Antibody Fv design against a bacterial RiboL-PSP-HEPN domain

A phenylalanine on one of the target's helices marks this site, where it meets both chains of an antibody Fv. The target is a bacterial RiboL-PSP-HEPN domain-containing protein, and the surrounding surface is largely helical and rich in glutamate. All structures and binding outcomes here are computed predictions, not measurements.

Target sequence: MANQVKFRFYEEILSESQASVFNGNLRRAVLELAIACELATKQSFFGEASRAGLAFEYLEDKGRVNVKVLDLITGVAVQVIGQSFKDFDKNAYIDIDHLFRCRNKVAHRGEPKFKDDTGKEYEISEEILQRWWDSAEKLFRWLDSF

Starting Fv: VH: QVQLQESGPGLVAPSQSLSITCTVSGFSLTSYSFNWVRQPPGKGLEWLGMIAAGGSTEYNSALKSRLSISKDNSKSQVFLKMNSLHTDDTARYYCARQESISRVYWGQGTTLTVSS VL: DIVLTQSPASLSASVGETVTITCRASGNIYGQVAWYQQKQGKSPQLLVYSASKLADGVPSRFSGSGSGTQYSLKINSLQPEDFGSYYCQHVSILYWTFGGGTKLEIK

Computed backbone of the complex, before any changes:
């Protein structure tokens, strides 16, 4: 019961992201895919009281007041479950990081672009979105494994 | 009004190449992605590949070496090319446009027979 | 690549019966499932999208359900026009995949 309700919320957003790509609206697709990743991640770490308490203690200890997906799947995950998503799948982690960089550019400047760690700039494409989608599914599988 | 119409050669000999055209009316090719699907007589639907609004292509991995999908925006046409035909490629071939998650337009399909 | 295994491959039923067709995915597909109906000699028609949502004009006797790797199409109180073939489909951004199909025949 609880798993179906949890998956239906972000699964609905996943469907909206696909629809945005089908209509050529890649900026909206990025925003929606990032929302799906946020919903799934926050529900996993804050939807169970024992994990929520540990996650909040770690974040307060580090002086962080904003809860970011990348923090949850790295430092918080190590503290709470003993492993990070980055160690689980480094390439999928990089894709999620790039997704959120692109989300920030879209949200703040309307620009469907992102830079990698070398400073090289990329423009979003359907191929990049398919890659980020595949990495989001790996994130969801990892979130479901504990 | 969205309309998709496939047209092709009907009958082709083995080892030859196939070219099927999907002629599209009622919208711009640059705004949407298109899929090709075939159905052998009495068999199920088999996805062949797609071309995205931005021009990216993807293909069924089992058939990828023989397939090419392209489009001509000025003619409102999407093309499927398949090389090295076998009799097993006999099928009805469809083009389809996914407009949204809830709406897909299909052509009527065109029949290809591969026979000596 | 996701593989969809559809069952049964064929099914005989009477008007008024309720039937269920199942679709199993080789990995989690997060509700990104559609169901198509195809009548003899016609193009496929979308029945269900996003696992459980009915396409416009589809009668309420059709319903979709499922999550994870397991999905179902249920047809309540079969009508004569419901006989034909049914396909599940996984939809991603750059690809489709279809199940093997289910032929629904009048008993």
């Amino acid at each position: 019961m609880a798993n179906q309700v949890k998956f239906r919320f972000y699964e609905e957003i996943l469907s909206e992201s696909q629809a945005s790509v089908f209509n050529g609206n890649l900026r909206r697709a990025v925003l929606e895919l990032a929302i799906a990743c946020e919903l799934a991640t926050k529900q996993s770490f804050f939807g169970e009281a024992s994990r929520a308490g540990l996650a909040f203690e770690y974040l307060e200890d580090k002086g962080r007041v904003n809860v970011k997906v990348l923090d949850l799947i790295t430092g918080v995950a190590v503290q709470v479950i003993g492993q990070s998503f980055k160690d689980f799948d480094k390439n999928a982690y990089i894709d999620i990081d790039h997704l959120f960089r692109c989300r920030n550019k879209v949200a703040h400047r309307g620009e469907p672009k992102f830079k990698d760690d070398t400073g090289k700039e990329y423009e979003i494409s359907e191929e990049i979105l398919q890659r980020w989608w595949d990495s989001a599914e790996k994130l969801f599988r990892w979130l479901d494994s504990f | 009004q969205v309309q998709l119409q496939e047209s092709g050669p009907g009958l082709v000999a083995p080892s030859q190449s196939l070219s099927i055209t999907c002629t599209v009316s009622g919208f711009s090719l640059t705004s949407y992605s298109f899929n090709w699907v075939r159905q052998p007589p009495g068999k199920g639907l088999e996805w062949l590949g797609m071309i995205a609004a931005g021009g990216s292509t993807e293909y069924n991995s089992a058939l990828k070496s023989r397939l090419s999908i392209s489009k001509d925006n000025s003619k409102s046409q999407v093309f499927l090319k398949m090389n090295s035909l076998h009799t097993d490629d006999t099928a009805r071939y469809y083009c389809a446009r996914q407009e949204s998650i809830s709406r897909v337009y299909w052509g009527q399909g065109t029949t290809l027979t591969v026979s000596s | 690549d996701i593989v969809l295994t559809q069952s049964p491959a064929s099914l005989s039923a009477s008007v008024g019966e309720t039937v269920t067709i199942t679709c199993r995915a080789s990995g989690n597909i997060y509700g990104q499932v559609a169901w198509y109906q195809q009548k003899q000699g016609k193009s496929p028609q979308l029945l269900v999208y996003s696992a459980s949502k009915l396409a416009d004009g589809v009668p309420s006797r059709f319903s979709g359900s499922g999550s994870g790797t397991q999905y179902s199409l249920k047809i309540n109180s079969l009508q004569p026009e419901d006989f034909g073939s049914y396909y599940c489909q996984h939809v991603s951004i750059l690809y489709w995949t279809f199940g093997g199909g289910t032929k629904l025949e009048i008993k």

Numbering is sequential along each chain and follows no antibody scheme. Binder residues carry VH or VL, and unprefixed residues belong to the target. Each variant is made from the template, the best design so far.

1. VL S50->R changes a CDR-L2 serine that hydrogen-bonds to S15. The predicted verdict is a roughly equivalent binder, and the template stays. The arginine lies against E12 and S15 and forms salt bridges with E12 and E16, but the serine's hydrogen bond is gone. Surface charge pairs compete with water, so they may do no more than repay that loss.

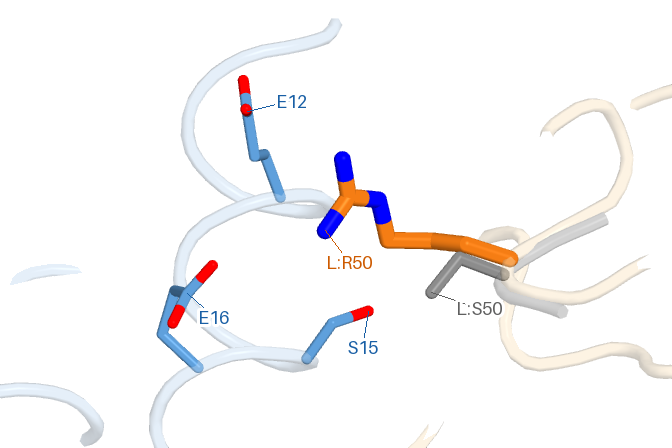
VL S50->R, with the old side chain in gray, the new one in orange and target residues E12, S15 and E16 in blue. Dashes in these pictures mark polar contacts in a single prediction; the discussion ignores those that don't recur across predictions.

2. VH E99->L replaces a CDR-H3 glutamate that only grazes F22 and N23. With this change, the Fv is expected to bind about as well as before, and the template keeps its glutamate. The leucine just brushes N23. Neither side chain seems engaged enough for its charge or hydrophobicity to matter.

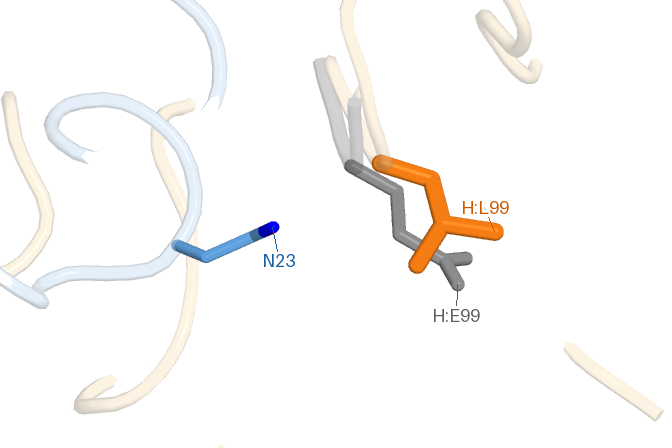
VH E99->L beside target residue N23.

3. VH S100->R puts a long, positive side chain in place of a CDR-H3 serine in faint contact with F22. The computed effect on binding is a large decrease, and the change is dropped. The complex cannot be modelled reliably, so there are no new contacts to explain the result. Arginine's size or charge may be hard to accommodate here.

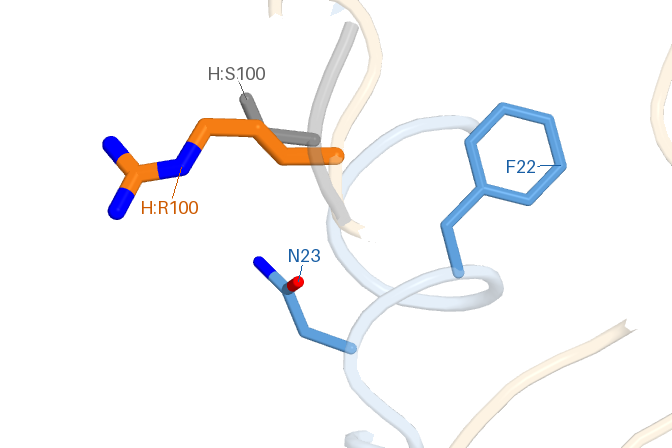
VH S100->R with target residues F22 and N23.

4. VH S100->W / VH I101->L / VL L94->A / VL Y95->S alters CDR-H3 and CDR-L3 together. VH S100 skims F22, and VH I101 skims S15, Q18, A19 and F22. VL L94 rests on E126, E127 and Q130 and bonds to Q130 through its backbone, while VL Y95 also leans on Q130. Put simply, the set is predicted to make the Fv stick far less tightly, and it is discarded. No dependable binding arrangement emerges. Lost packing around Q130 and crowding by the tryptophan are both plausible causes, but this variant cannot separate them.

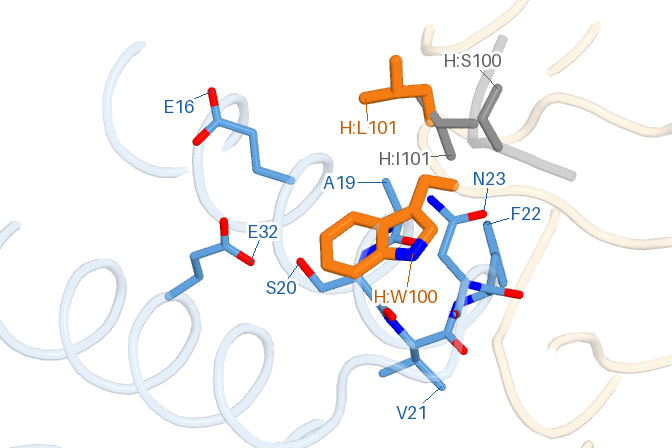
VH S100->W / VH I101->L laid onto the template's pose, with target residues E16, A19, S20, V21, F22, N23 and E32.

5. VL L94->Y changes only the leucine that covers E126, E127 and Q130. Set against the template, this variant is a much weaker binder in prediction, so the leucine stays. The Fv has no trustworthy placement on the target. A rigid aromatic ring may fit poorly where the smaller leucine lets the loop backbone reach Q130.

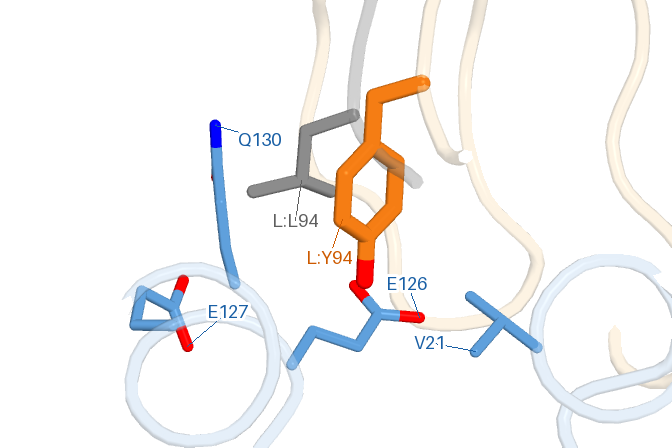
VL L94->Y among target residues V21, E126, E127 and Q130.

6. VH I101->V shortens the isoleucine lying loosely over S15, Q18, A19 and F22. The predicted verdict is an impaired binder, and the template is unchanged. The valine settles against S15, VL I93 gains Q18 but loses L129, and VL Y30 bonds to the backbone of R141. These shifts suggest that the Fv sits a little differently, though they do not clearly explain the loss.

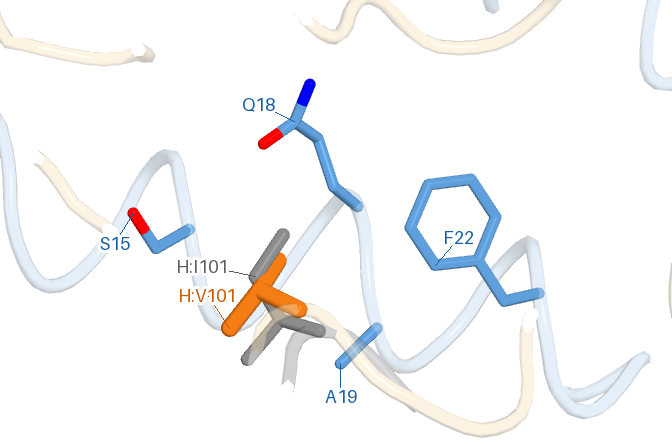
VH I101->V with target residues S15, Q18, A19 and F22.

7. VH Q98->I replaces a CDR-H3 glutamine that rests against F22. In the prediction, the Fv ends up binding better, and this variant becomes the template. The isoleucine also rests on F22, while VH I101 now presses on S15 and VL Y30 bonds to the R141 backbone. A branched hydrocarbon probably suits the phenyl ring better than a polar amide does.

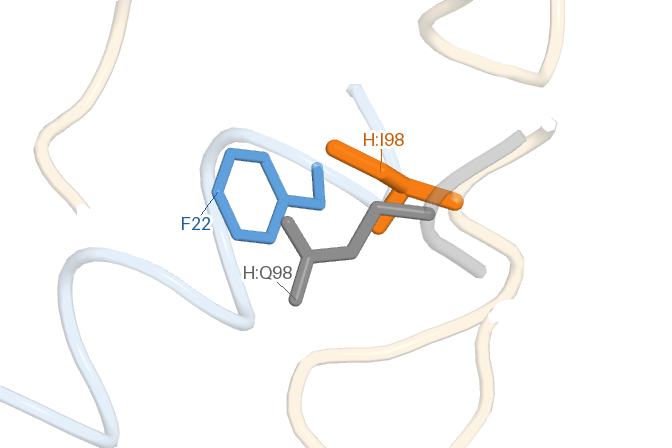
VH Q98->I beside target residue F22.

8. VL Y30->F removes the hydroxyl from a CDR-L1 tyrosine that contacts Y10, E11, E137 and F140 and hydrogen-bonds to the R141 backbone. Predicted binding shows a large decrease, and the template keeps the tyrosine. The phenylalanine touches Y10, E11, F140 and R141 but lacks that bond and the E137 contact. VL N28 gains bonds to R141 and D144, while VL V91 loses its packing against F22 and VL L94 against E126. In this template, the hydroxyl may help hold an orientation that keeps CDR-L3 seated.

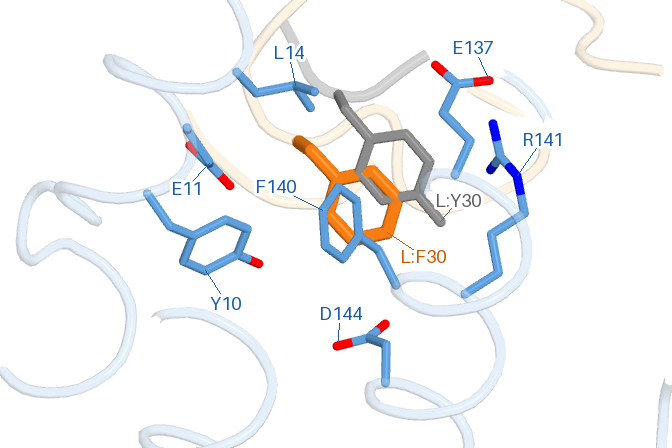
VL Y30->F with target residues Y10, E11, L14, E137, F140, R141 and D144.

9. VL V91->H changes a CDR-L3 valine whose side chain meets F22 and whose backbone bonds to Q18. In short, the Fv is expected to hold the target far less tightly, and the change is not kept. The modelled complex is too uncertain to supply contacts. One possibility is that a stiff ring so close to the backbone fits badly beside Q18 and F22.

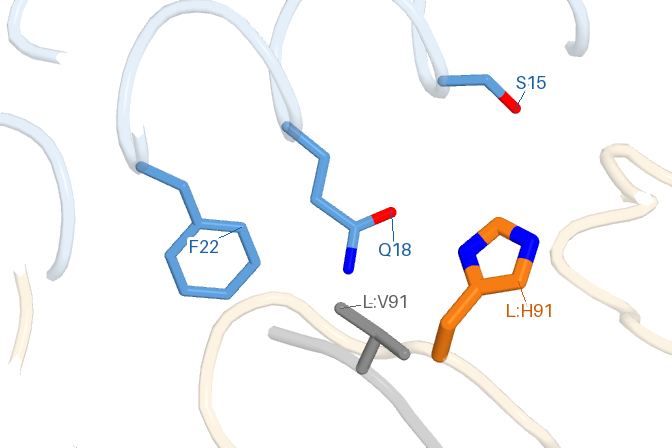
VL V91->H with target residues S15, Q18 and F22.

10. VL G31->S adds a small side chain to a CDR-L1 glycine that scarcely reaches E11. Compared with the template, the variant is a stronger predicted binder and takes its place. The serine nestles against E11 and hydrogen-bonds to it. VL Q32 gains a bond to Q18, and VL Y30 picks up L14 while losing its bond to R141. The gain probably comes from giving E11 a close polar partner with little added bulk.

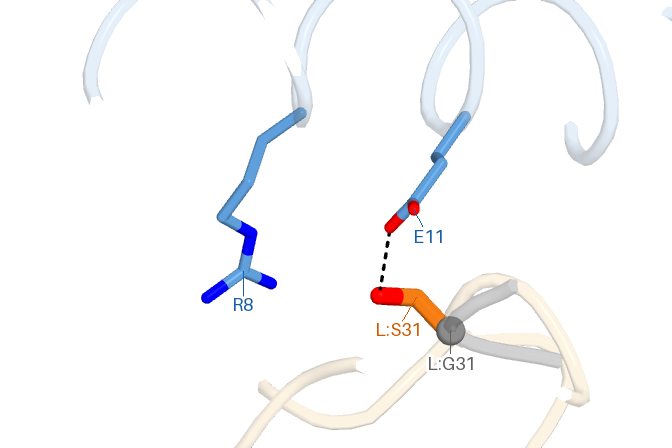
VL G31->S with target residues R8 and E11.

11. VH S100->Q / VL V91->R replaces a serine that now grazes N23 and the valine that contacts F22 and Q18. The computed verdict is an improved binder, and both changes enter the template. VH Q100 still only grazes N23, and VL R91 keeps the backbone bond to Q18 but gives up F22. VH S33 now lies against F22 and bonds to it backbone to backbone, while VL Y30 loses L14. The benefit may therefore be indirect, through a closer approach of CDR-H1, and neither change can be credited alone.

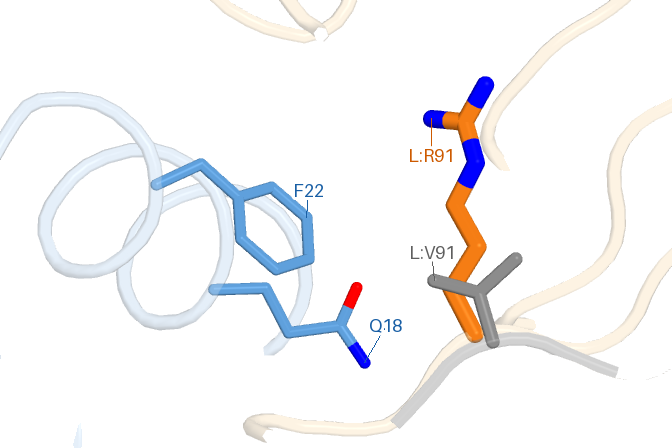
VL V91->R with target residues Q18 and F22.

12. VL R91->Q exchanges the new arginine, bonded to Q18 through its backbone, for a shorter, neutral residue. As modelled, the Fv ends up binding far worse, so the arginine stays. Glutamine retains the Q18 bond, but VH S33 loses its packing and backbone bond with F22, and VH S56 loses a hydrogen bond to E126. The arginine side chain thus appears to matter, perhaps by helping position VH against the target.

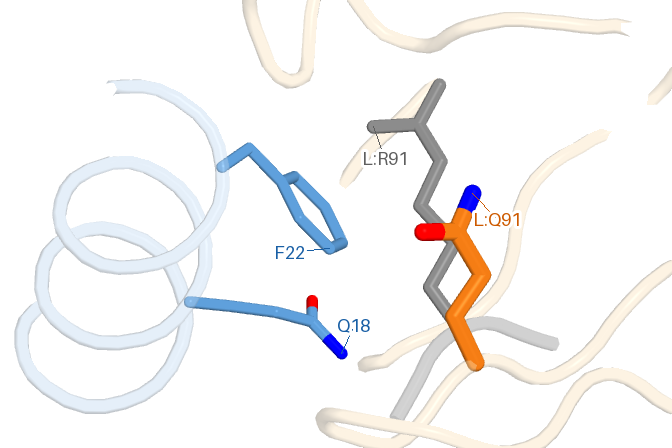
VL R91->Q with target residues Q18 and F22.

13. VH G54->A / VL S31->N changes a CDR-H2 glycine whose backbone bonds to E126 and the serine that touches and bonds to E11. The expected effect on binding is a steep decrease, and neither change is kept. VH A54 makes no stable target contact, and VL N31 hardly reaches E11. VL Q32 loses its bond to the E11 backbone, and packing is lost between VH S33 and F22 and between VH S56 and E126. Both chains seem to loosen, so either change could be responsible.

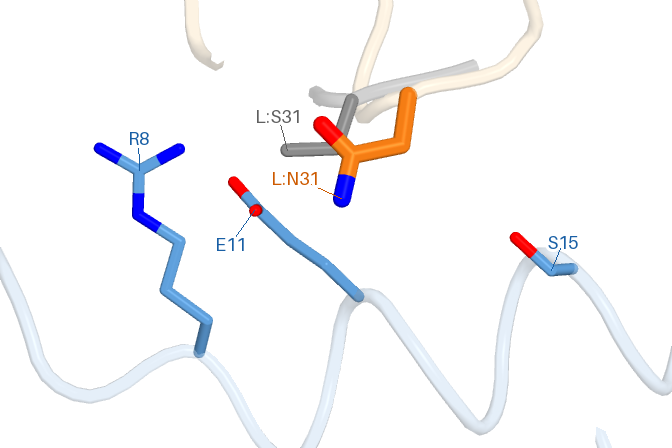
VL S31->N with target residues R8, E11 and S15.

14. VH G54->L / VH S56->A / VH I101->V / VL Y30->F spans the interface. In the template, VH G54 and VH S56 hydrogen-bond to E126, with the serine also lying against E126 and E127. VH I101 contacts S15 and A19, and VL Y30 contacts E11, E137 and F140. Put simply, the set is predicted to make the Fv stick more tightly, and all of it is carried forward. VH L54 reaches G24, L26 and E126, VH A56 keeps the serine's packing, and the backbone from VH A53 through VH A56 bonds to E126. VH V101 retains S15, and VL F30 adds R141. The closer fit of CDR-H2 is a plausible source of the gain, though no variant isolates it. The other two changes each lower predicted binding when made alone, so they may simply be tolerated here, where the tyrosine's bond to R141 is already gone.

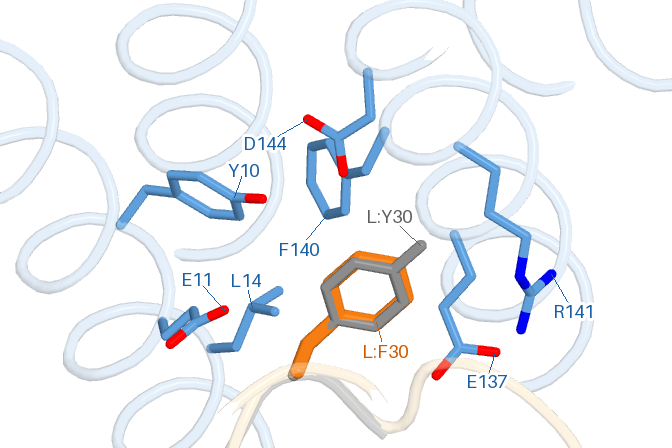
VL Y30->F among target residues Y10, E11, L14, E137, F140, R141 and D144.

Variant 14 is the best design overall, with a confidently modelled interface and far better predicted binding than the starting Fv. It carries VH G54->L / VH S56->A / VH Q98->I / VH S100->Q / VH I101->V / VL Y30->F / VL G31->S / VL V91->R.

Final Fv: VH: QVQLQESGPGLVAPSQSLSITCTVSGFSLTSYSFNWVRQPPGKGLEWLGMIAALGATEYNSALKSRLSISKDNSKSQVFLKMNSLHTDDTARYYCARIEQVSRVYWGQGTTLTVSS VL: DIVLTQSPASLSASVGETVTITCRASGNIFSQVAWYQQKQGKSPQLLVYSASKLADGVPSRFSGSGSGTQYSLKINSLQPEDFGSYYCQHRSILYWTFGGGTKLEIK

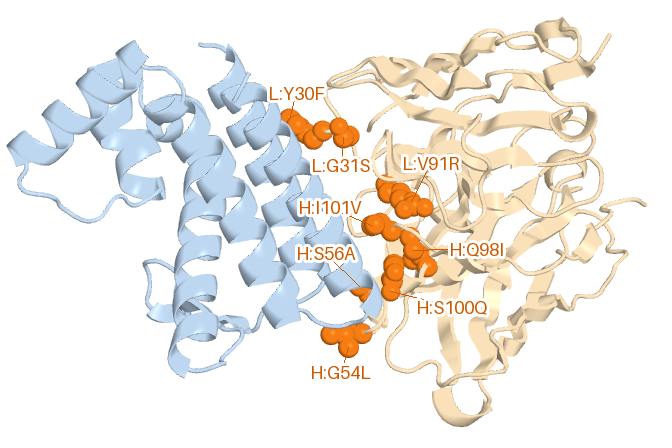
The final complex, with the target in pale blue, the Fv in pale orange and side chains that differ from the start as orange spheres.

The predictions favor a binder that holds F22 in the middle of the site and meets the flanking glutamates with short-range hydrogen bonds. At F22, that means a branched hydrophobic residue at VH 98 and a close approach by VH S33, apparently supported by arginine at VL 91. At E126, they favor bonds from the CDR-H2 backbone, seen most fully with leucine at VH 54 and alanine at VH 56. At E11, they favor a small hydrogen-bonding serine at VL 31, next to an aromatic VL 30 whose need for a hydroxyl seems to depend on context. VL S92 through VL Y95 cover the Q130 and W133 patch, with leucine the preferred residue tried at VL 94.

The predictions disfavor arginine at VH 100, tyrosine at VL 94, histidine or glutamine at VL 91, and trimming VH I101 or VL Y30 in isolation. Added salt bridges from VL 50 and a leucine at VH 99 bring no predicted gain.